The target was a META domain-containing protein from Dyadobacter, possibly a single domain of it. The site lay mainly on a set of strands, with a short helical stretch and loops alongside, and the binder was a nanobody. All structures and binding outcomes were computed, and none was measured.

Target sequence: MLTLALANLSCRQEASLQRDLELTGSWKLESIVEDNVQMPATNNQLVTSMVFKDKGELEARTASNFISGYYETGQQNTMQIAGGGTQRTETAWGERFINALPAIDHYELKPDRLILYYQNTNQLIFSRMIQ

Starting nanobody: QVQLQESGGGLVQAGGSLRLSCAASGRTDGINIMGWFRQAPGTEREFVAAINWGSGGAYYADSVKGRFTISIDKAKNTVYLQMNSLKPEDTAVYYCAAKAISSSGTSTQYWGQGTQVTVSS

Numbering ran sequentially along each chain, without an antibody scheme. Initially, the binder's framework covered target S68 to Y70 and G83 to T86, CDR1 and CDR2 met Y70, E72 and Q80, and CDR3 reached A82, G83 and P102. Each candidate was compared with the parent sequence, the best design up to that point.

The first candidate carried N to K at position 52 (CDR2) and T to V at position 106 (CDR3). N52 had hydrogen-bonded to target E72, and T106 had no persistent contact. Introduced into the binder, the pair lowered the predicted affinity. No reliable pose emerged. Lysine could in principle pair with glutamate, but may have been too long here.

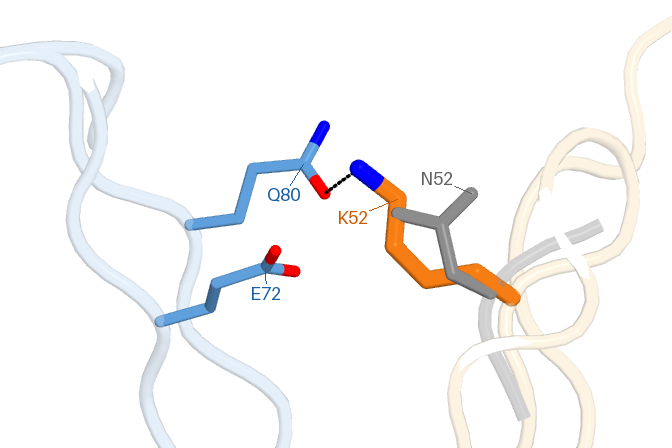
N to K at position 52 near target E72 and Q80, with the old side chain gray, the new one orange and target residues blue. Throughout, dashed lines are the polar contacts of just the one model drawn; the description keeps to bonds found in a majority of the models.

The next combined K to V at position 99 with T to N at position 106, both in CDR3. K99 had rested against target P102 and hydrogen-bonded to its backbone, while T106 had no steady partner. Binding was predicted to weaken. The complex could not be placed confidently, although valine's inability to supply that bond offered a possible reason.

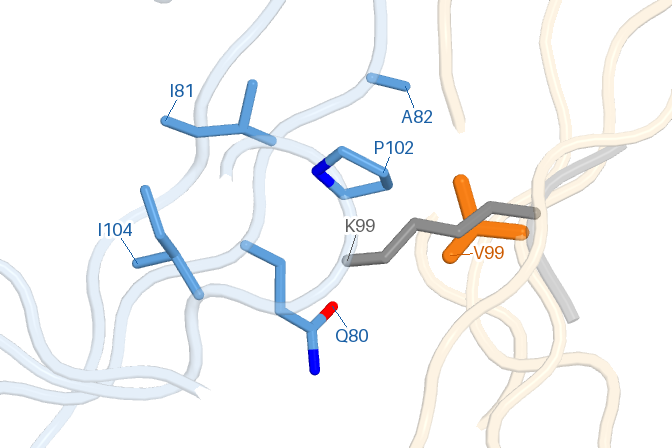
K to V at position 99, with target Q80, I81, A82, P102 and I104.

I to L at position 33 (CDR1) came with I to R at position 101 (CDR3). I33 had lain against target Y70 and Q80, and I101 had no regular contact. This variant was predicted to bind more tightly and became the parent sequence. L33 kept both contacts, and R101 found none. Binder K99 gained packing with target Q80, as did Q109 with P102, while S107 lost its bond to the P102 backbone. The loops may have settled more snugly, through either substitution.

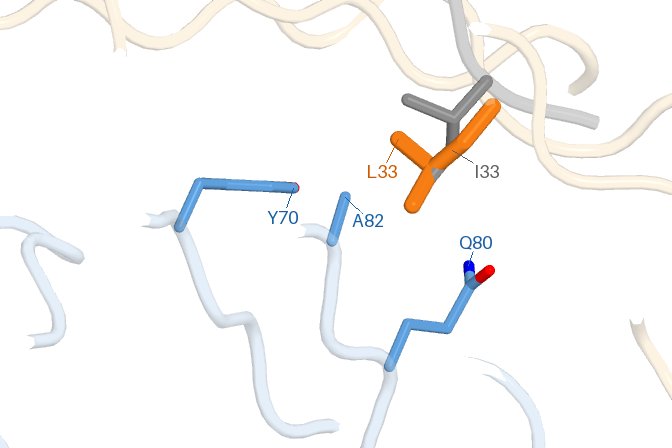
I to L at position 33, with target Y70, Q80 and A82.

In CDR2, N to T at position 52 accompanied A to T at position 58. N52 had bonded to target E72, whereas A58 had no stable contact. In this variant, the modelled association was much weaker, and no dependable pose was obtained. The shorter, branched threonine may have failed to reach E72.

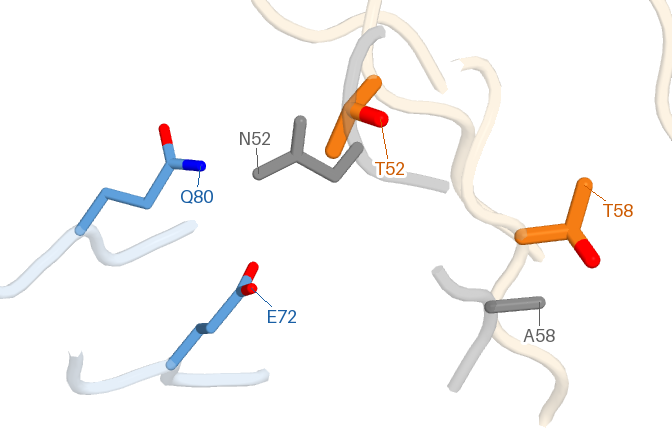
N to T at position 52 and A to T at position 58, with target E72 and Q80.

N to P at position 32 (CDR1) was paired with K to R at position 99. N32 had only grazed target Q80 in the parent sequence, while K99 had packed and hydrogen-bonded with Q80 and P102. The computed outcome was a strongly destabilized complex of uncertain geometry. Proline could have constrained CDR1, or arginine's broader tip could have crowded the site.

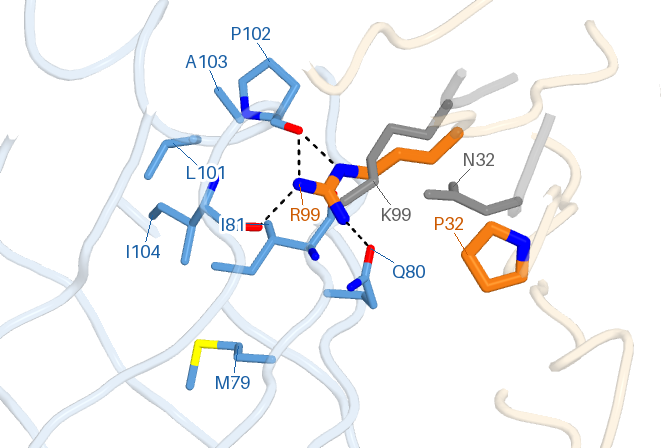
K to R at position 99 and N to P at position 32, with target M79 to I81 and L101 to I104.

Another candidate joined N to H at position 32 and Q to L at position 109 (CDR3). N32 had brushed target Q80, and Q109 had contacted A82 and P102 and bonded to the G83 backbone. Against the target, these made for a much worse predicted binder, with no trustworthy pose. Leucine lacks a polar tip, so loss of the G83 bond was a plausible contributor.

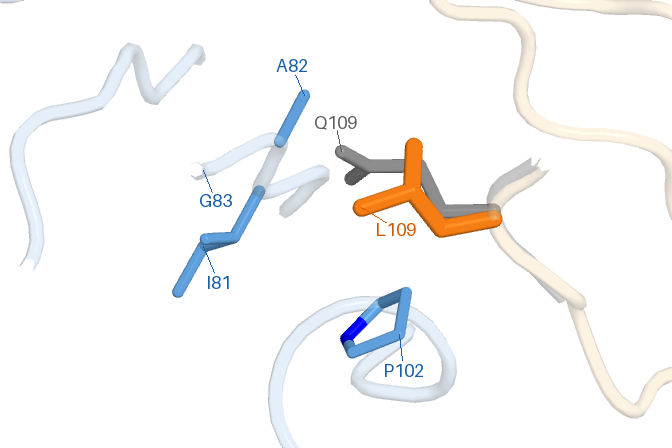
Q to L at position 109, overlaid on the parent pose, with target I81, A82, G83 and P102.

Y to T at position 59 (CDR2) came with T to L at position 106. Y59 had lain against target Y70 and E72 and hydrogen-bonded to the latter, and T106 by then touched Q119. Together they severely compromised the predicted affinity. The pose was unresolved, but threonine probably could not replace the ring's reach and surface.

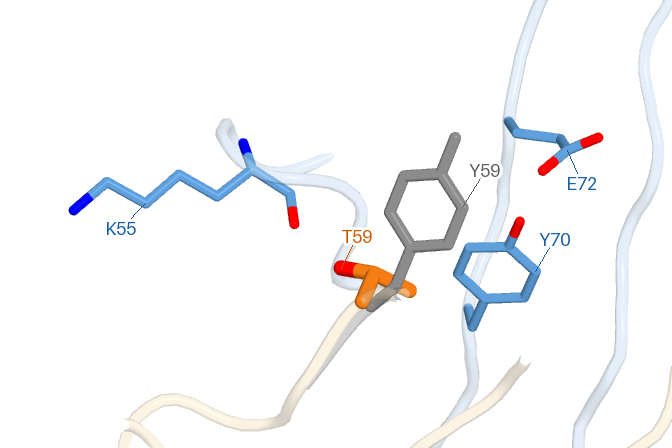
Y to T at position 59, overlaid on the parent pose, with target K55, Y70 and E72.

K to V at position 99 was next combined with S to K at position 107 (CDR3). K99 had engaged target Q80 and P102, while S107 had scarcely met P102 and A103. Predicted binding improved greatly, and both substitutions were carried forward. V99 and binder F37 now packed against target A82. K107 bonded to the backbones of target M79 and I104 and lay along A103 and D105. Its long chain and amine appeared well suited to reaching backbone carbonyls. Since V99 had earlier appeared in an unfavorable pair, its value probably depended on its neighbors.

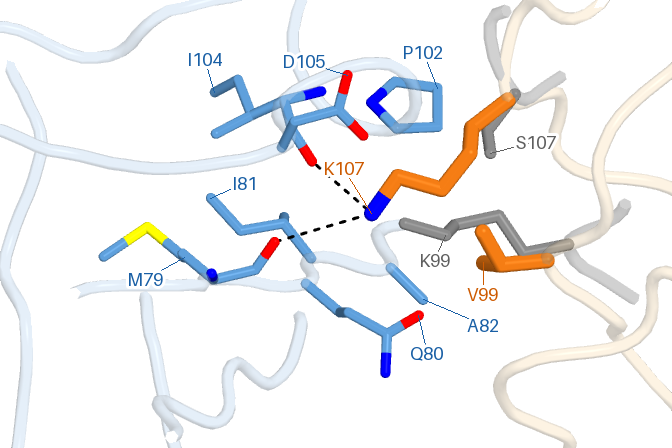
K to V at position 99 and S to K at position 107, with target M79 to A82, P102, I104 and D105.

M to V at position 34 (CDR1) accompanied N to S at position 52. M34 had no lasting target contact, and N52 had bonded to target E72. This variant was expected to bind less tightly than the parent sequence. S52 hardly reached E72, suggesting that serine was too short. V34 made no steady contact, though it could have altered the binder's internal packing.

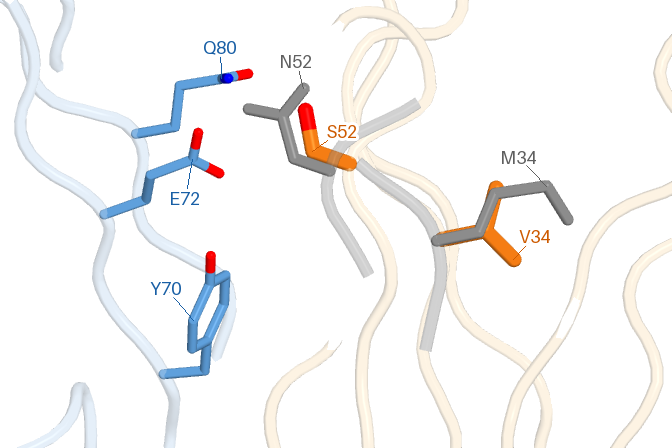
N to S at position 52 and M to V at position 34, with target Y70, E72 and Q80.

L to M at position 33 was tested with N to L at position 52. L33 had rested on target Y70, and N52 had bonded to E72. The modelled association was far weaker. M33 touched target Y70 and also A82, while L52 pressed against E72 without a hydrogen bond. Covering a carboxylate with a nonpolar group was a likely cost.

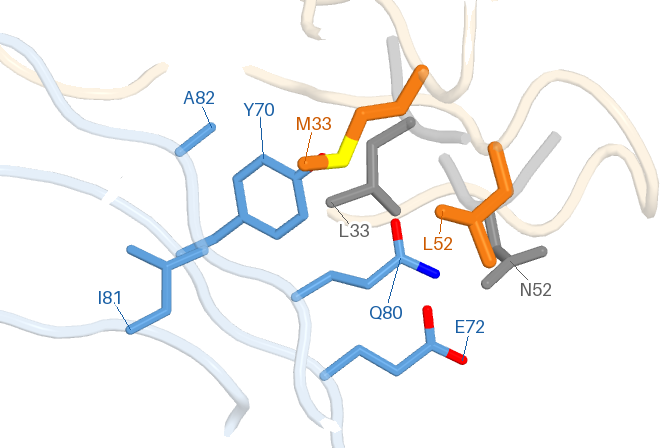
L to M at position 33 and N to L at position 52, with target Y70, E72 and Q80 to A82.

L to W at position 33 came with K to N at position 107. L33 had contacted target Y70, and K107 had bridged the M79 and I104 backbones. The pair was computed to destabilize the complex markedly, and no credible pose resulted. Tryptophan may have been too bulky, or asparagine too short.

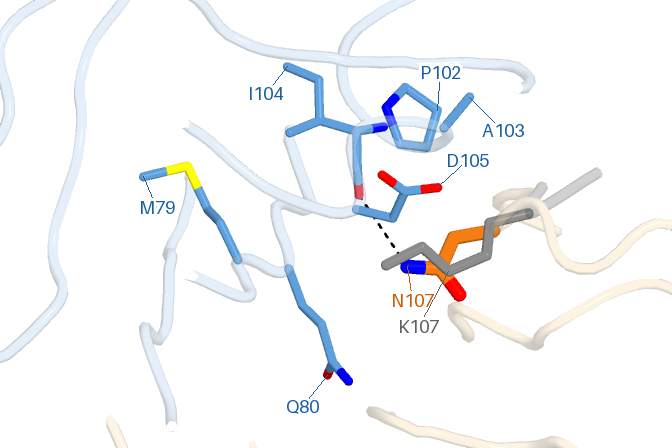
K to N at position 107, with target M79, Q80 and P102 to D105.

L to I at position 33 and K to S at position 107 restored two starting residues, replacing those that had met target Y70 and the M79 and I104 backbones, respectively. They made for a far poorer predicted binder. I33 packed with target Y70 and Q80, but S107 retained only A103. The missing backbone bonds were the likelier cause.

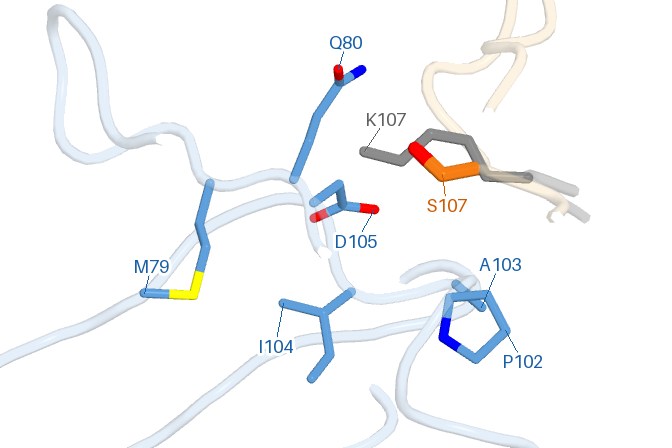
K to S at position 107, with target M79, Q80 and P102 to D105.

K to M at position 107 was combined with Q to H at position 109. K107 had bonded to the backbone at target M79 and I104, and Q109 at G83. Predicted affinity fell sharply, and the pose was uncertain. Methionine approximates lysine's length without its amine, suggesting that reach alone was insufficient, although H109 could also have been responsible.

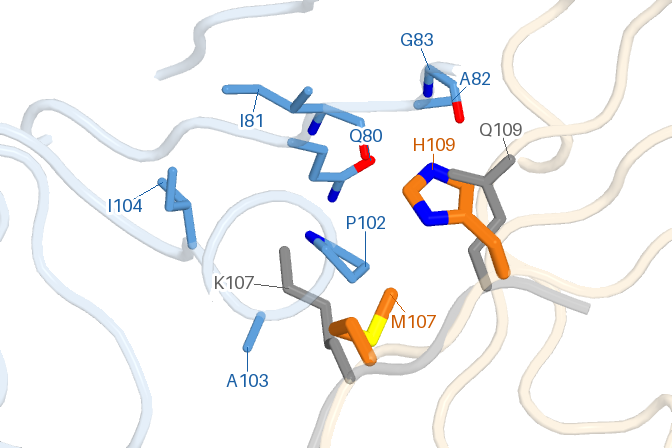
K to M at position 107 and Q to H at position 109, with target Q80 to G83 and P102 to I104.

In CDR1, N to S at position 32 accompanied G to V at position 35. In this parent sequence N32 had bonded to target Q80, and G35 had no steady contact. Predicted binding improved, and both were retained. S32 kept the bond, while V35 reached target A82, plausibly filling space that glycine had left empty. Binder F37 lost contact with target G69, and an unfavorable approach of binder D62 to target E57 disappeared.

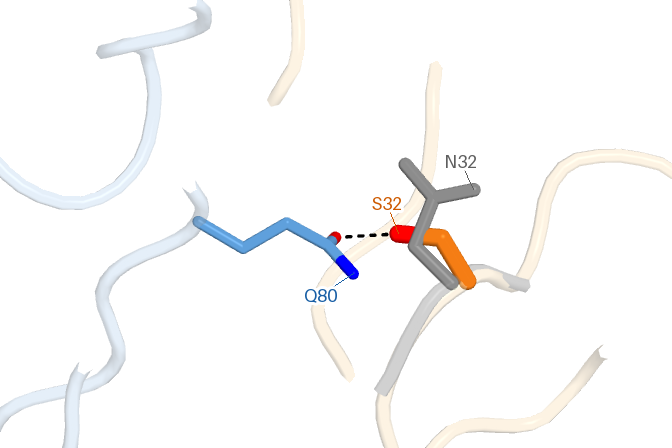
N to S at position 32, with target Q80.

L to I at position 33 was then paired with V to G at position 35. L33 had packed against target Y70 and Q80, and V35 against A82. The variant was predicted to bind less tightly. I33 kept the same partners, but G35 lost A82. Binder F47 gained packing with target S68, and the like charges of binder D62 and target E57 drew close again. This supported a role for V35 without isolating it.

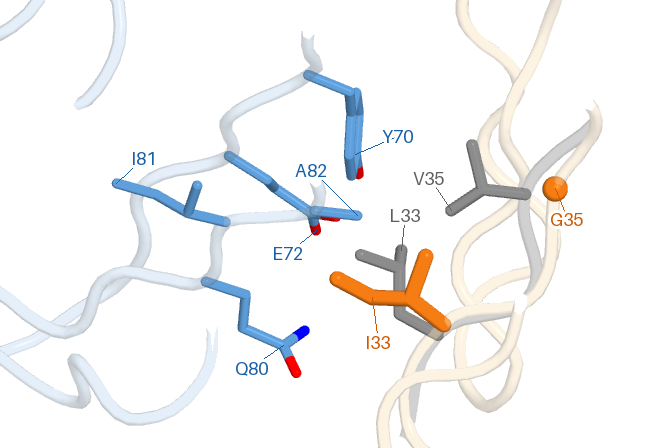
L to I at position 33 and V to G at position 35, with target Y70, E72 and Q80 to A82.

The best design overall therefore carried S32, L33, V35, V99, R101 and K107. It was predicted to bind far better than the starting nanobody, with a confidently modelled interface.

Final sequence: QVQLQESGGGLVQAGGSLRLSCAASGRTDGISLMVWFRQAPGTEREFVAAINWGSGGAYYADSVKGRFTISIDKAKNTVYLQMNSLKPEDTAVYYCAAVARSSSGTKTQYWGQGTQVTVSS

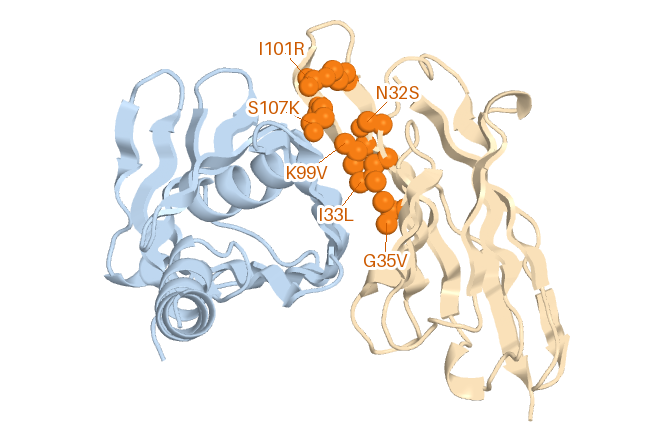
The final complex, with the target pale blue, the binder pale orange and side chains differing from the start as orange spheres.

Because substitutions came in pairs, individual preferences remained inferences. The predictions favored compact nonpolar side chains around target A82 (binder V35 and V99), and L33 and Y59 against target Y70. They also favored polar groups of suitable reach: lysine at binder position 107 for the target M79 and I104 backbones, glutamine at 109 for the G83 backbone, asparagine at 52 for E72, and a small polar residue at 32 for Q80. Binder framework residues F37, E44, R45, F47 and W111, never varied, covered the target around F66 to Y70 and A82 to T86. The predictions disfavored candidates that shortened K107 or removed its amine, replaced N52, Y59 or Q109, put methionine or tryptophan at 33, or returned position 35 to glycine.